Target, a HicB family protein from Synergistota: MEKEYVYPAVLAFGYDEGRLWAANFVGLSGCWVEGEDREDVIKRAPEVLKEYLKCCIEAEWPIPGPPKADDLEAADVGEVIIVKCRI

Starting binder: SERERAVRNMAKGIIMTALMIKDEELLEELLRPDIEQIVEMKSEEGQAAILKRIFERFERHPDKSEELSDLVSRLFEEAIEEKRRRQ

In silico complex, binder last:
């Protein structure tokens, strides 16, 4: 039976003074996506999340819960997108 | 190799989080598990490679470099001490 996973990602442009957009799943070590086009990064984020979580499941690695949206808002982290995938 | 890619992805994820999150409390909360994961690696060479990539990248951001390097160093020292206490 498939399960739905929902995680926030911080979306930013030029976080390191470069010319790339990035969506970073804060709290999921090594789960991020970069690209030159904002909408393309957003479009690819669900598959990147899905592949990351599938690897965790296959390796029996604990999957951290998502950071709370309220905590991210209170910290003024910038633009946050909510990303969903089904496994 | 897949291990080398995982090391680069982990280092980059930590760098992204450190450059994207301004709130110090949230940043520490998000980075601590990542740093603990580094400490649990069996390969000291892998640990060193990740940290080297992180610190070298921070040097490219002189306004933030000392603060971020100090935070990562402190979290690493704390994780090392906690690991020793468990053993």
């Amino acid at each position: 039976m498939e399960k739905e996973y929902v995680y926030p990602a911080v979306l930013a442009f030029g976080y390191d003074e470069g010319r790339l957009w990035a969506a970073n799943f804060v709290g999921l070590s090594g789960c991020w996506v970069e690209g030159e086009d904002r909408e393309d990064v957003i479009k690819r984020a669900p598959e990147v999340l899905k592949e990351y979580l599938k690897c965790c499941i296959e390796a029996e690695w604990p999957i951290p819960g998502p950071p709370k949206a309220d905590d991210l808002e209170a910290a003024d982290v910038g633009e946050v997108i909510i990303v969903k995938c089904r496994i | 190799s897949e291990r080398e890619r995982a090391v680069r992805n982990m280092a980059k994820g930590i760098i992204m989080t450190a450059l994207m999150i301004k709130d110090e409390e949230l940043l520490e909360e998000l980075l601590r598990p990542d740093i603990e994961q580094i400490v649990e690696m069996k390969s000291e060479e892998g640990q060193a490679a990740i940290l080297k990539r992180i610190f070298e990248r921070f040097e490219r951001h002189p306004d933030k470099s000392e603060e971020l390097s100090d935070l990562v160093s402190r979290l690493f020292e704390e994780a090392i001490e906690e690991k020793r206490r468990r053993q």

The site combines target strands (V10, A22, N24, W32, E34) with nearby loops (Y15, D16, V26 to G30, W61 to P67) and a patch around L72, A75 and V77. The binder's first helix lies against the strands, its second runs along the loops at target S29 and W61, and its third reaches target D16. All structures and binding effects here are computed, not measured, and may be mistaken.

Each trial alters the working design, the best one so far, which is initially the starting binder.

## Trial 1: K12S

Binder K12, in the first helix, rests on target W32 and forms a salt bridge with target E34. With serine there, predicted affinity is much lower. S12 still touches the tryptophan, but the salt bridge is gone. Lysine probably suits this spot because its long chain can lie on the ring while its charge reaches the glutamate.

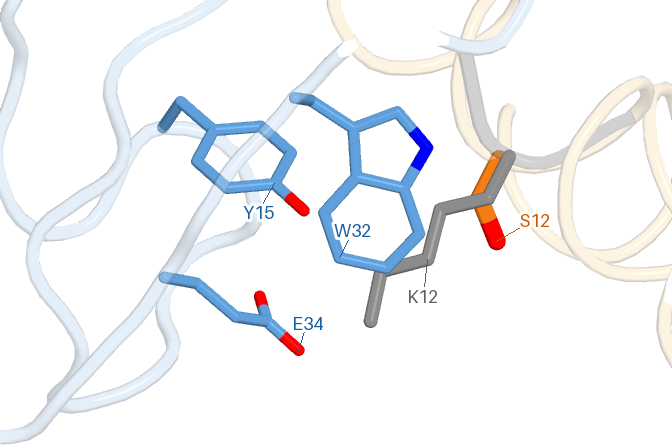
Binder K12S beside target Y15, W32 and E34, with the old side chain gray, the new one orange and target residues blue. Here and below, any dashes link polar atoms that lie close in one sampled model; the text goes by what most predictions agree on, which may be fewer bonds.

## Trial 2: K22Y

Binder K22 sits in the loop after the first helix, with no consistent target contact. Changing it to tyrosine is expected to hurt. Y22 only grazes target D76, and the contacts do not explain the loss.

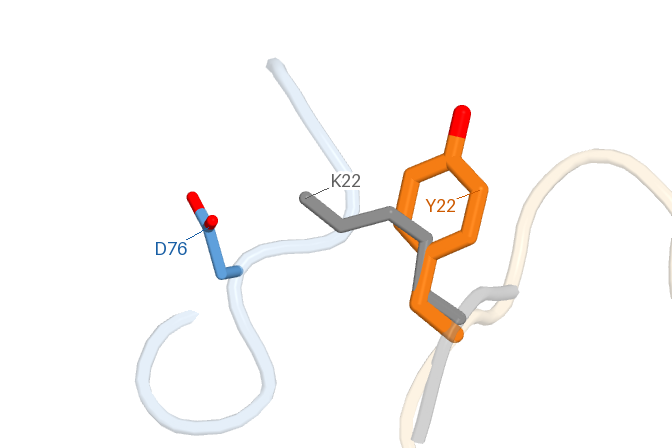
Binder K22Y near target D76.

## Trial 3: G13L

G13, in the binder's first helix, just brushes target N24 and W32. The predicted effect of leucine is strongly negative, and the variant cannot be placed reliably on the target. The helix likely passes so close to the strands that a bulky side chain has nowhere to go.

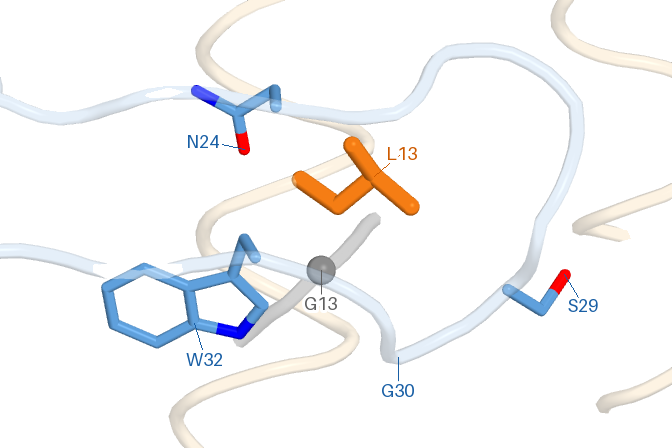
Binder G13L among target N24, S29, G30 and W32.

## Trial 4: M10S, M16F, D23V

In the binder's first helix, M10 skims target G30, while M16 nestles among target Y15, A22, N24, W32 and E34. Binder D23, in the following loop, touches target A75. Together the substitutions are predicted to be highly deleterious, and no dependable complex emerges. A rigid ring may fit poorly in methionine's place at 16, but its effect cannot be separated from the others.

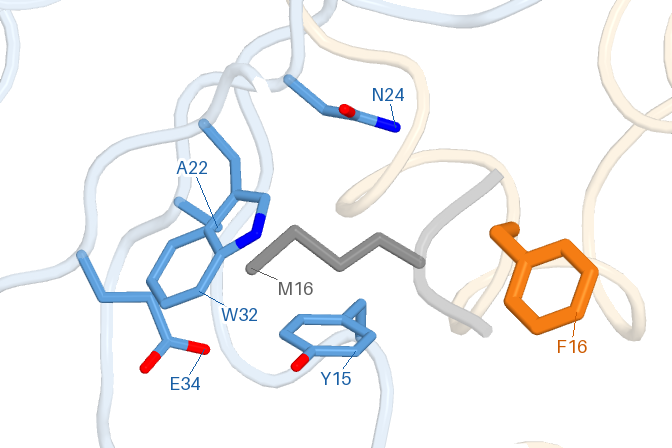
Binder M16F, overlaid on the earlier design's pose, with target Y15, A22, N24, W32 and E34.

## Trial 5: G46E

Binder G46 lies in the third helix, without steady contact with the target. Predicted affinity is higher with glutamate, so G46E enters the working design.

E46 does not engage the target either. Elsewhere, binder M10 now packs against target W61, binder Q37 gains hydrogen bonds to target W61 and the P62 backbone, and binder D23 leaves target A75. Glutamate favors a helix more than glycine does, so the benefit may come indirectly from a steadier fold.

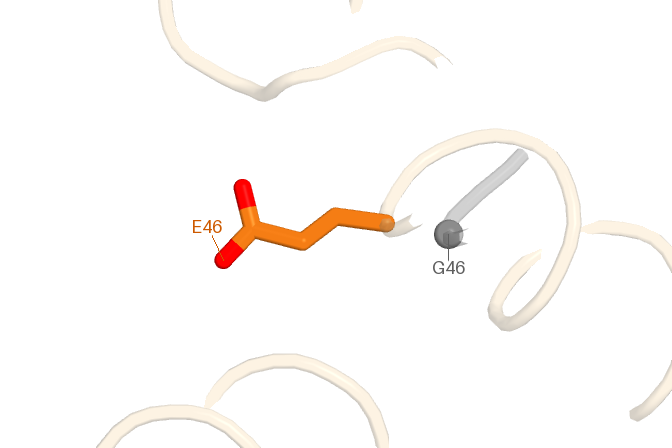
Binder G46E, with no target residue near enough to draw.

## Trial 6: N9S, K12Y, Q37W

Binder N9 touches target W32 and hydrogen-bonds to it through the backbone, and K12 spans target W32 and E34. In the binder's second helix, Q37 hydrogen-bonds to target W61 and the P62 backbone and lies against W61 and P64.

This combination is expected to hurt badly, and the binding pose becomes uncertain. Tyrosine cannot supply K12's charge, and tryptophan could crowd the loop around Q37, though neither is tested alone.

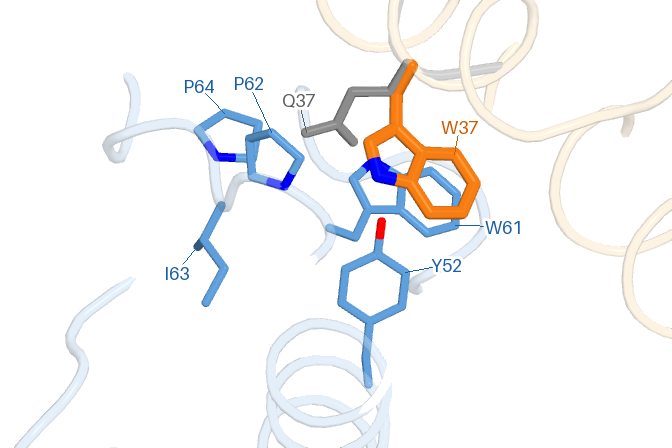
Binder Q37W, superimposed on the earlier design's pose, with target Y52, W61, P62 and P64.

## Trial 7: M16L

Binder M16 contacts target Y15, A22, N24, W32 and E34. Leucine makes predicted affinity much lower. L16 keeps target Y15, N24 and W32 but misses A22 and E34, while binder Q37 loses its hydrogen bond to target W61 and its contact with P64. Both side chains are hydrophobic, so shape is the likely issue: leucine is shorter and branched.

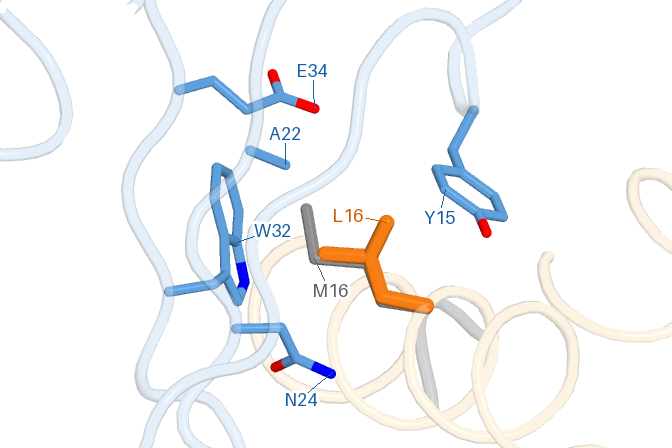
Binder M16L against target Y15, A22, N24, W32 and E34.

## Trial 8: N9R, M20Q, E36R

Binder N9 sits against target W32 with a backbone hydrogen bond. M20, at the end of the binder's first helix, covers target V10, Y15, A22 and N24, while E36 in the second helix has no regular partner. The predicted effect is positive, and all three substitutions are carried forward.

R9 keeps the old contacts and adds hydrogen bonds to the backbone of target G30 and W32. Q20 stays on target V10 and hydrogen-bonds to N24, giving up Y15 and A22. R36 remains unengaged. Binder H61 also gains a hydrogen bond to target D16, and binder M16 loses touch with target E34. Pairing exposed polar groups on the target plausibly explains the gain, but no single substitution can take the credit.

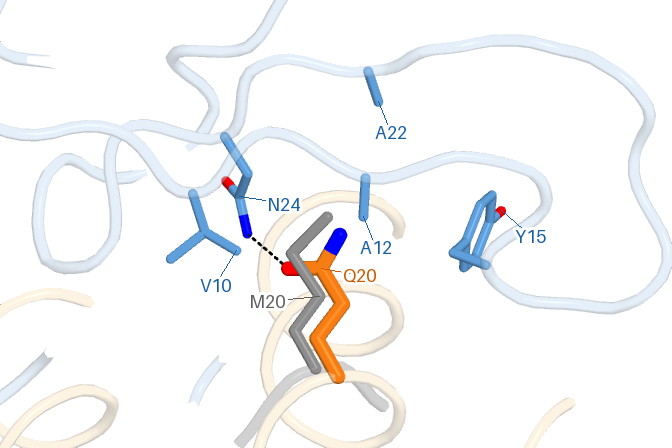
Binder M20Q beside target V10, Y15, A22 and N24.

## Trial 9: T17F, D34L, E40D

Binder T17, in the first helix, hydrogen-bonds to target N24 and touches V26. In the second helix, binder D34 lies on target G27 and S29, hydrogen-bonding to the serine, and E40 has no stable contact. The set is predicted to be severely deleterious, with no trustworthy pose. Neither phenylalanine nor leucine has a side chain that can replace those hydrogen bonds, which may account for the joint result.

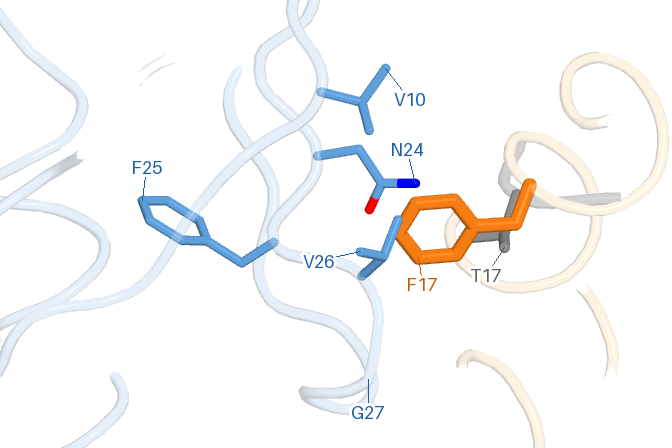
Binder T17F, laid onto the earlier design's pose, near target V10, N24, V26 and G27.

## Trial 10: M16L

In the present working design, binder M16 packs against target Y15, N24 and W32. Leucine is expected to hurt in this background too. L16 loses target Y15, binder L19 and H61 lose their contacts with target D16, and binder Q37 comes away from target P64. The repeat supports the idea that this position needs reach and flexibility.

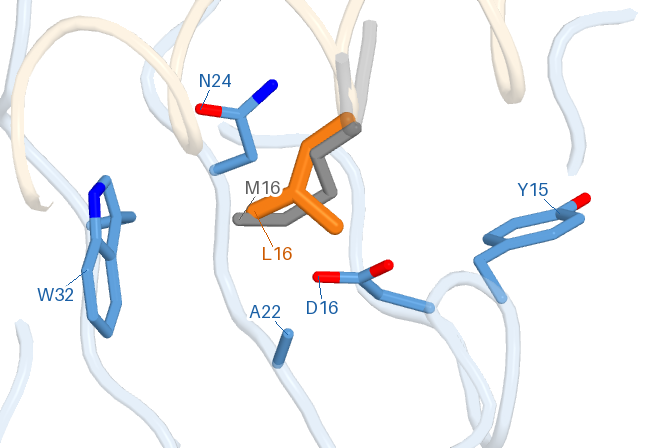
Binder M16L with target Y15, D16, N24 and W32.

## Trial 11: K12Q, G13N, L19K

All three sit in the binder's first helix. K12 touches target Y15 and W32 and pairs with E34, G13 grazes target N24 and W32, and L19 leans on target Y15 and D16. Predicted affinity is far lower for the variant.

Q12 retains only target W32, and K19 only target Y15. N13 hydrogen-bonds to target N24 and presses on S29 and G30. Binder M16 gains a backbone hydrogen bond to target Y15, while binder H61 loses its bond to target D16. The new bonds may not make up for the missing salt bridge or for crowding at 13, though the causes are not separated.

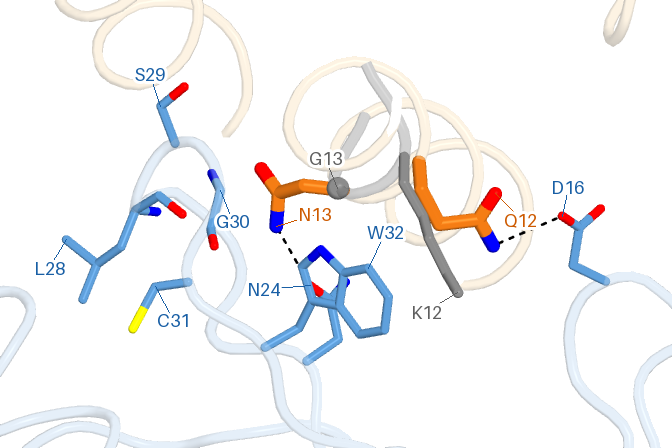
Binder G13N and K12Q near target N24, S29, G30 and W32.

## Trial 12: R9Y

Binder R9 lies on target W32 and hydrogen-bonds to the backbone of G30 and W32. Tyrosine has a large negative predicted effect. Y9 keeps the packing and the bond made by its own backbone, but loses arginine's side-chain hydrogen bonds. A new salt bridge from binder R60 to target D16 does not compensate. Arginine's ability to reach the target's backbone carbonyls seems to matter more than having a ring beside the tryptophan.

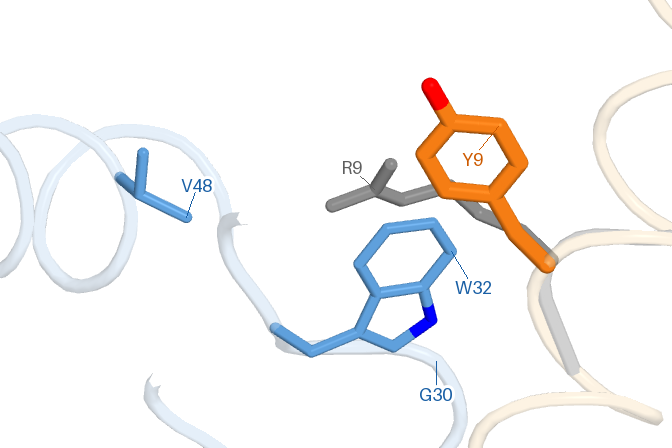
Binder R9Y next to target G30, W32 and V48.

## Trial 13: P33A

P33, in the binder's second helix, touches target P64. Alanine is predicted to be beneficial and joins the working design.

A33 preserves that contact. Binder I15 now meets target Y15 and binder R60 forms a salt bridge with target D16, while binder L19 and H61 lose their contacts with that aspartate. Alanine may let the helix settle better, since it frees the backbone from proline's ring while staying small.

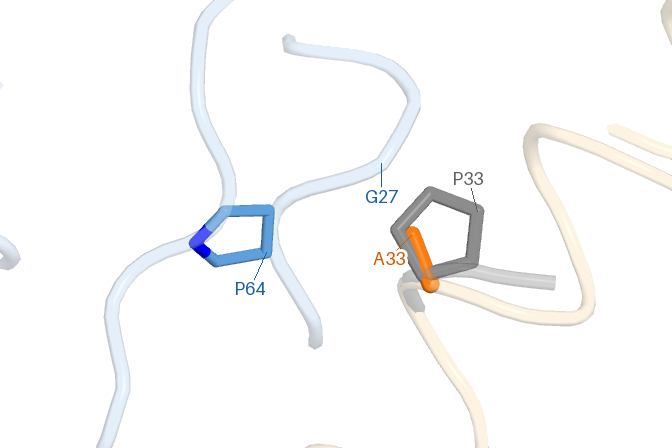
Binder P33A near target G27 and P64.

## Trial 14: M16K

Binder M16 rests on target Y15, N24 and W32. Lysine is predicted to be about neutral, and methionine stays. K16 keeps the same packing and adds a salt bridge to target E34. Its long, unbranched chain probably mimics methionine better than leucine does, while the cost of partly burying a charge may cancel the extra pairing.

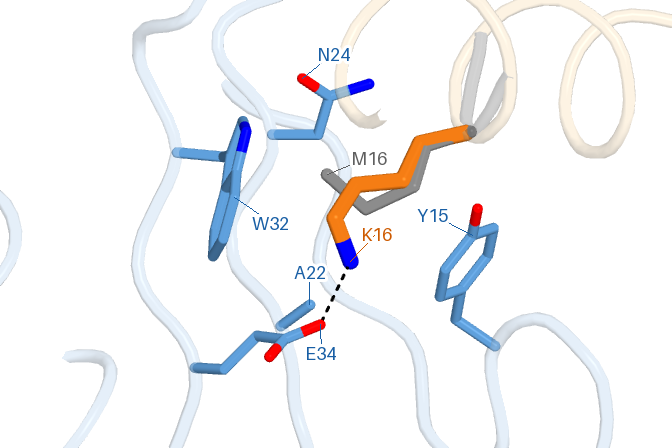
Binder M16K among target Y15, N24, W32 and E34.

## Trial 15: A33H

Binder A33 sits against target P64. With histidine, predicted affinity is lower. H33 touches the same proline, so the contacts offer no clear explanation. Given that alanine also outperforms proline, a small, helix-favoring residue may simply fit best.

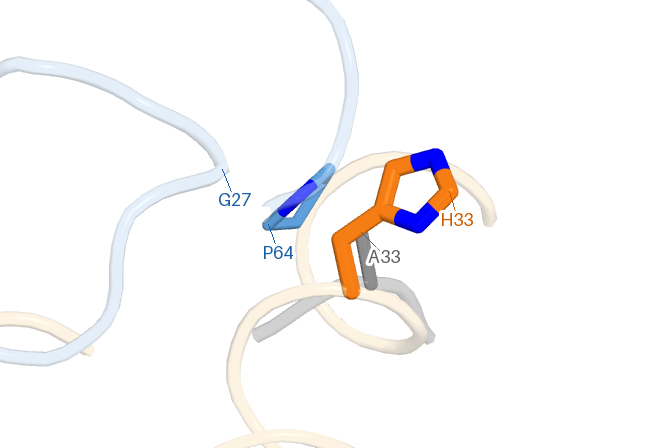
Binder A33H beside target G27 and P64.

## Trial 16: R9L, K12P, Q37R

Binder R9 bonds to the backbone of target G30 and W32, and K12 contacts target Y15, W32 and E34. Binder Q37 hydrogen-bonds to target Y52 and the S29 and P62 backbone, and packs against S29 and P64. The three substitutions together are expected to hurt greatly.

L9 touches target G30 but has no side-chain hydrogen bonds, and P12 keeps only target W32. R37 retains its packing and the bond to target P62, but not the bonds to S29 or Y52. Binder A33 and E40 lose target P64 and P62, respectively, although binder D34 gains a backbone bond to target S29. Lost polar contacts and a proline within the first helix could both contribute.

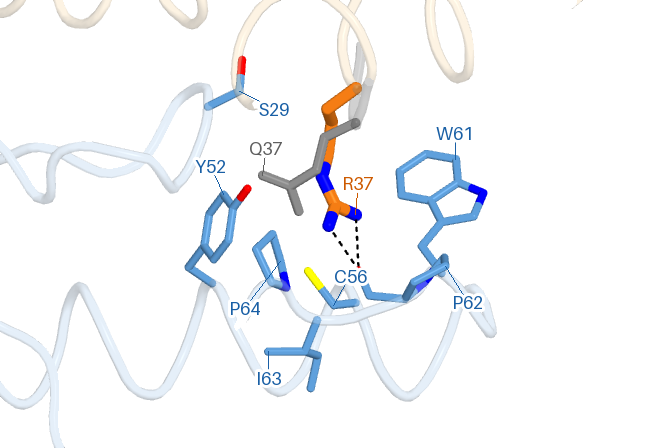
Binder Q37R with target S29, Y52, W61, P62 and P64.

## Trial 17: L19I

Binder L19 leans on target Y15. Isoleucine leaves predicted affinity essentially unchanged, so leucine is retained. I19 keeps the tyrosine contact and also touches target D16. This spot appears less sensitive to branching than position 16.

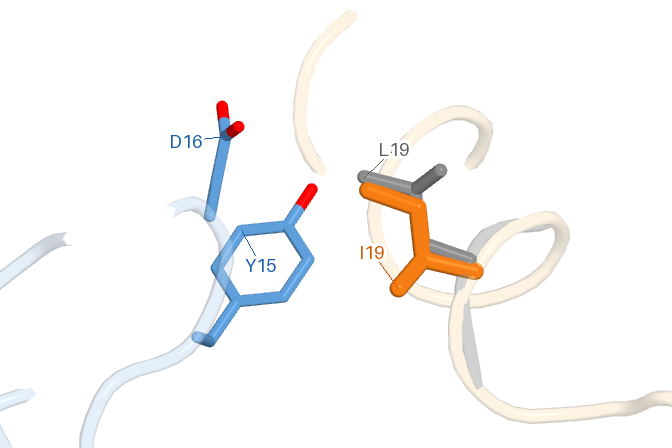
Binder L19I against target Y15 and D16.

## Trial 18: R9L, Q37R, M41K

Binder R9 bonds to target G30 and W32, Q37 bonds to target S29, Y52 and P62, and M41 in the second helix packs against target W61. The predicted effect is strongly negative, and no convincing pose is found. The substitutions at 9 and 37 also appear in trial 16, which casts suspicion on that pair without clearing the new charge at 41.

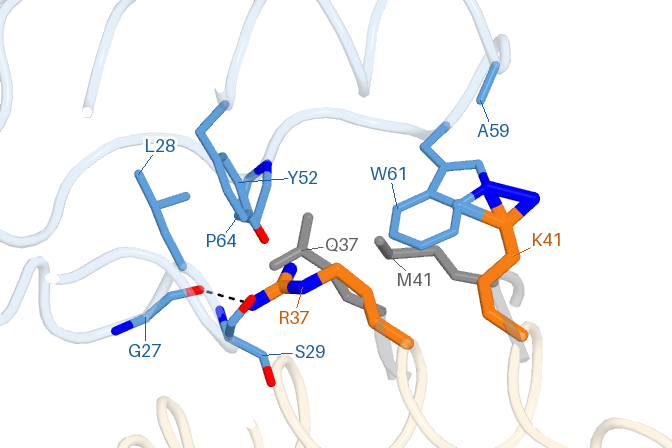
Binder Q37R and M41K near target S29, Y52, W61 and P64.

## Trial 19: I15T, M16Q, L30R

Binder I15 touches target Y15, M16 covers target Y15, N24 and W32, and L30 in the second helix lies against target V26 and P67. Predicted affinity is much lower, and the binder's placement is unreliable. Each substitution makes a hydrophobic contact residue polar. Since position 16 tolerates lysine, polarity there is not enough to explain the loss, and arginine against a nonpolar patch is another candidate.

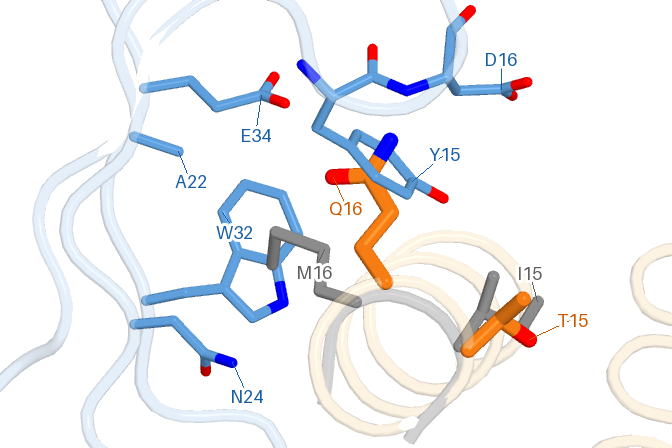
Binder M16Q and I15T, overlaid on the earlier design's pose, with target Y15, D16, N24 and W32.

## What the target wants

The best design overall is the one from trial 13, carrying N9R, M20Q, P33A, E36R and G46E. Its predicted affinity is much higher than that of the starting binder, and its interface is modelled with confidence.

Final binder: SERERAVRRMAKGIIMTALQIKDEELLEELLRADIRQIVEMKSEEEQAAILKRIFERFERHPDKSEELSDLVSRLFEEAIEEKRRRQ

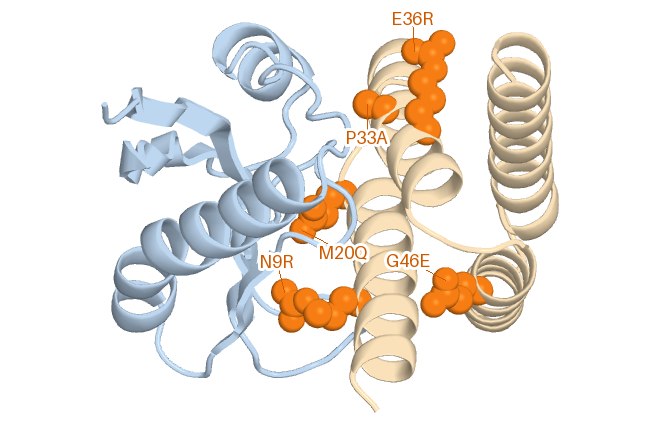
The final complex, with the target pale blue, the binder pale orange and side chains that differ from the start as orange spheres.

The clearest predicted preferences lie in the binder's first helix, around target W32. They favor arginine at 9 to reach the target backbone, lysine at 12 to pair with target E34, glycine at 13, and a long, unbranched methionine or lysine at 16. Leucine and isoleucine serve equally well at 19, against target Y15. Elsewhere in the binder, the predictions favor alanine at 33 and glutamate over glycine at 46, perhaps because both suit a helix.

Other contacts are supported by the modelled structure and, at most, by combined substitutions. Binder T17 and Q20 hydrogen-bond to target N24, D34 bonds to target S29, and Q37 links target S29, Y52 and P62. Hydrophobic binder residues I15, I21, L26, L30 and M41 cover target Y15, V77, L72, V26 with P67, and W61, respectively. Binder R57 and R60 pair with target D16.

The predictions argue against losing the side-chain polar contacts at binder positions 9 and 12, adding bulk at 13 or 33, and placing leucine at 16 or tyrosine at 22. They favor keeping the existing hydrogen bonds and close fit, since an added contact alone does not reliably raise predicted affinity.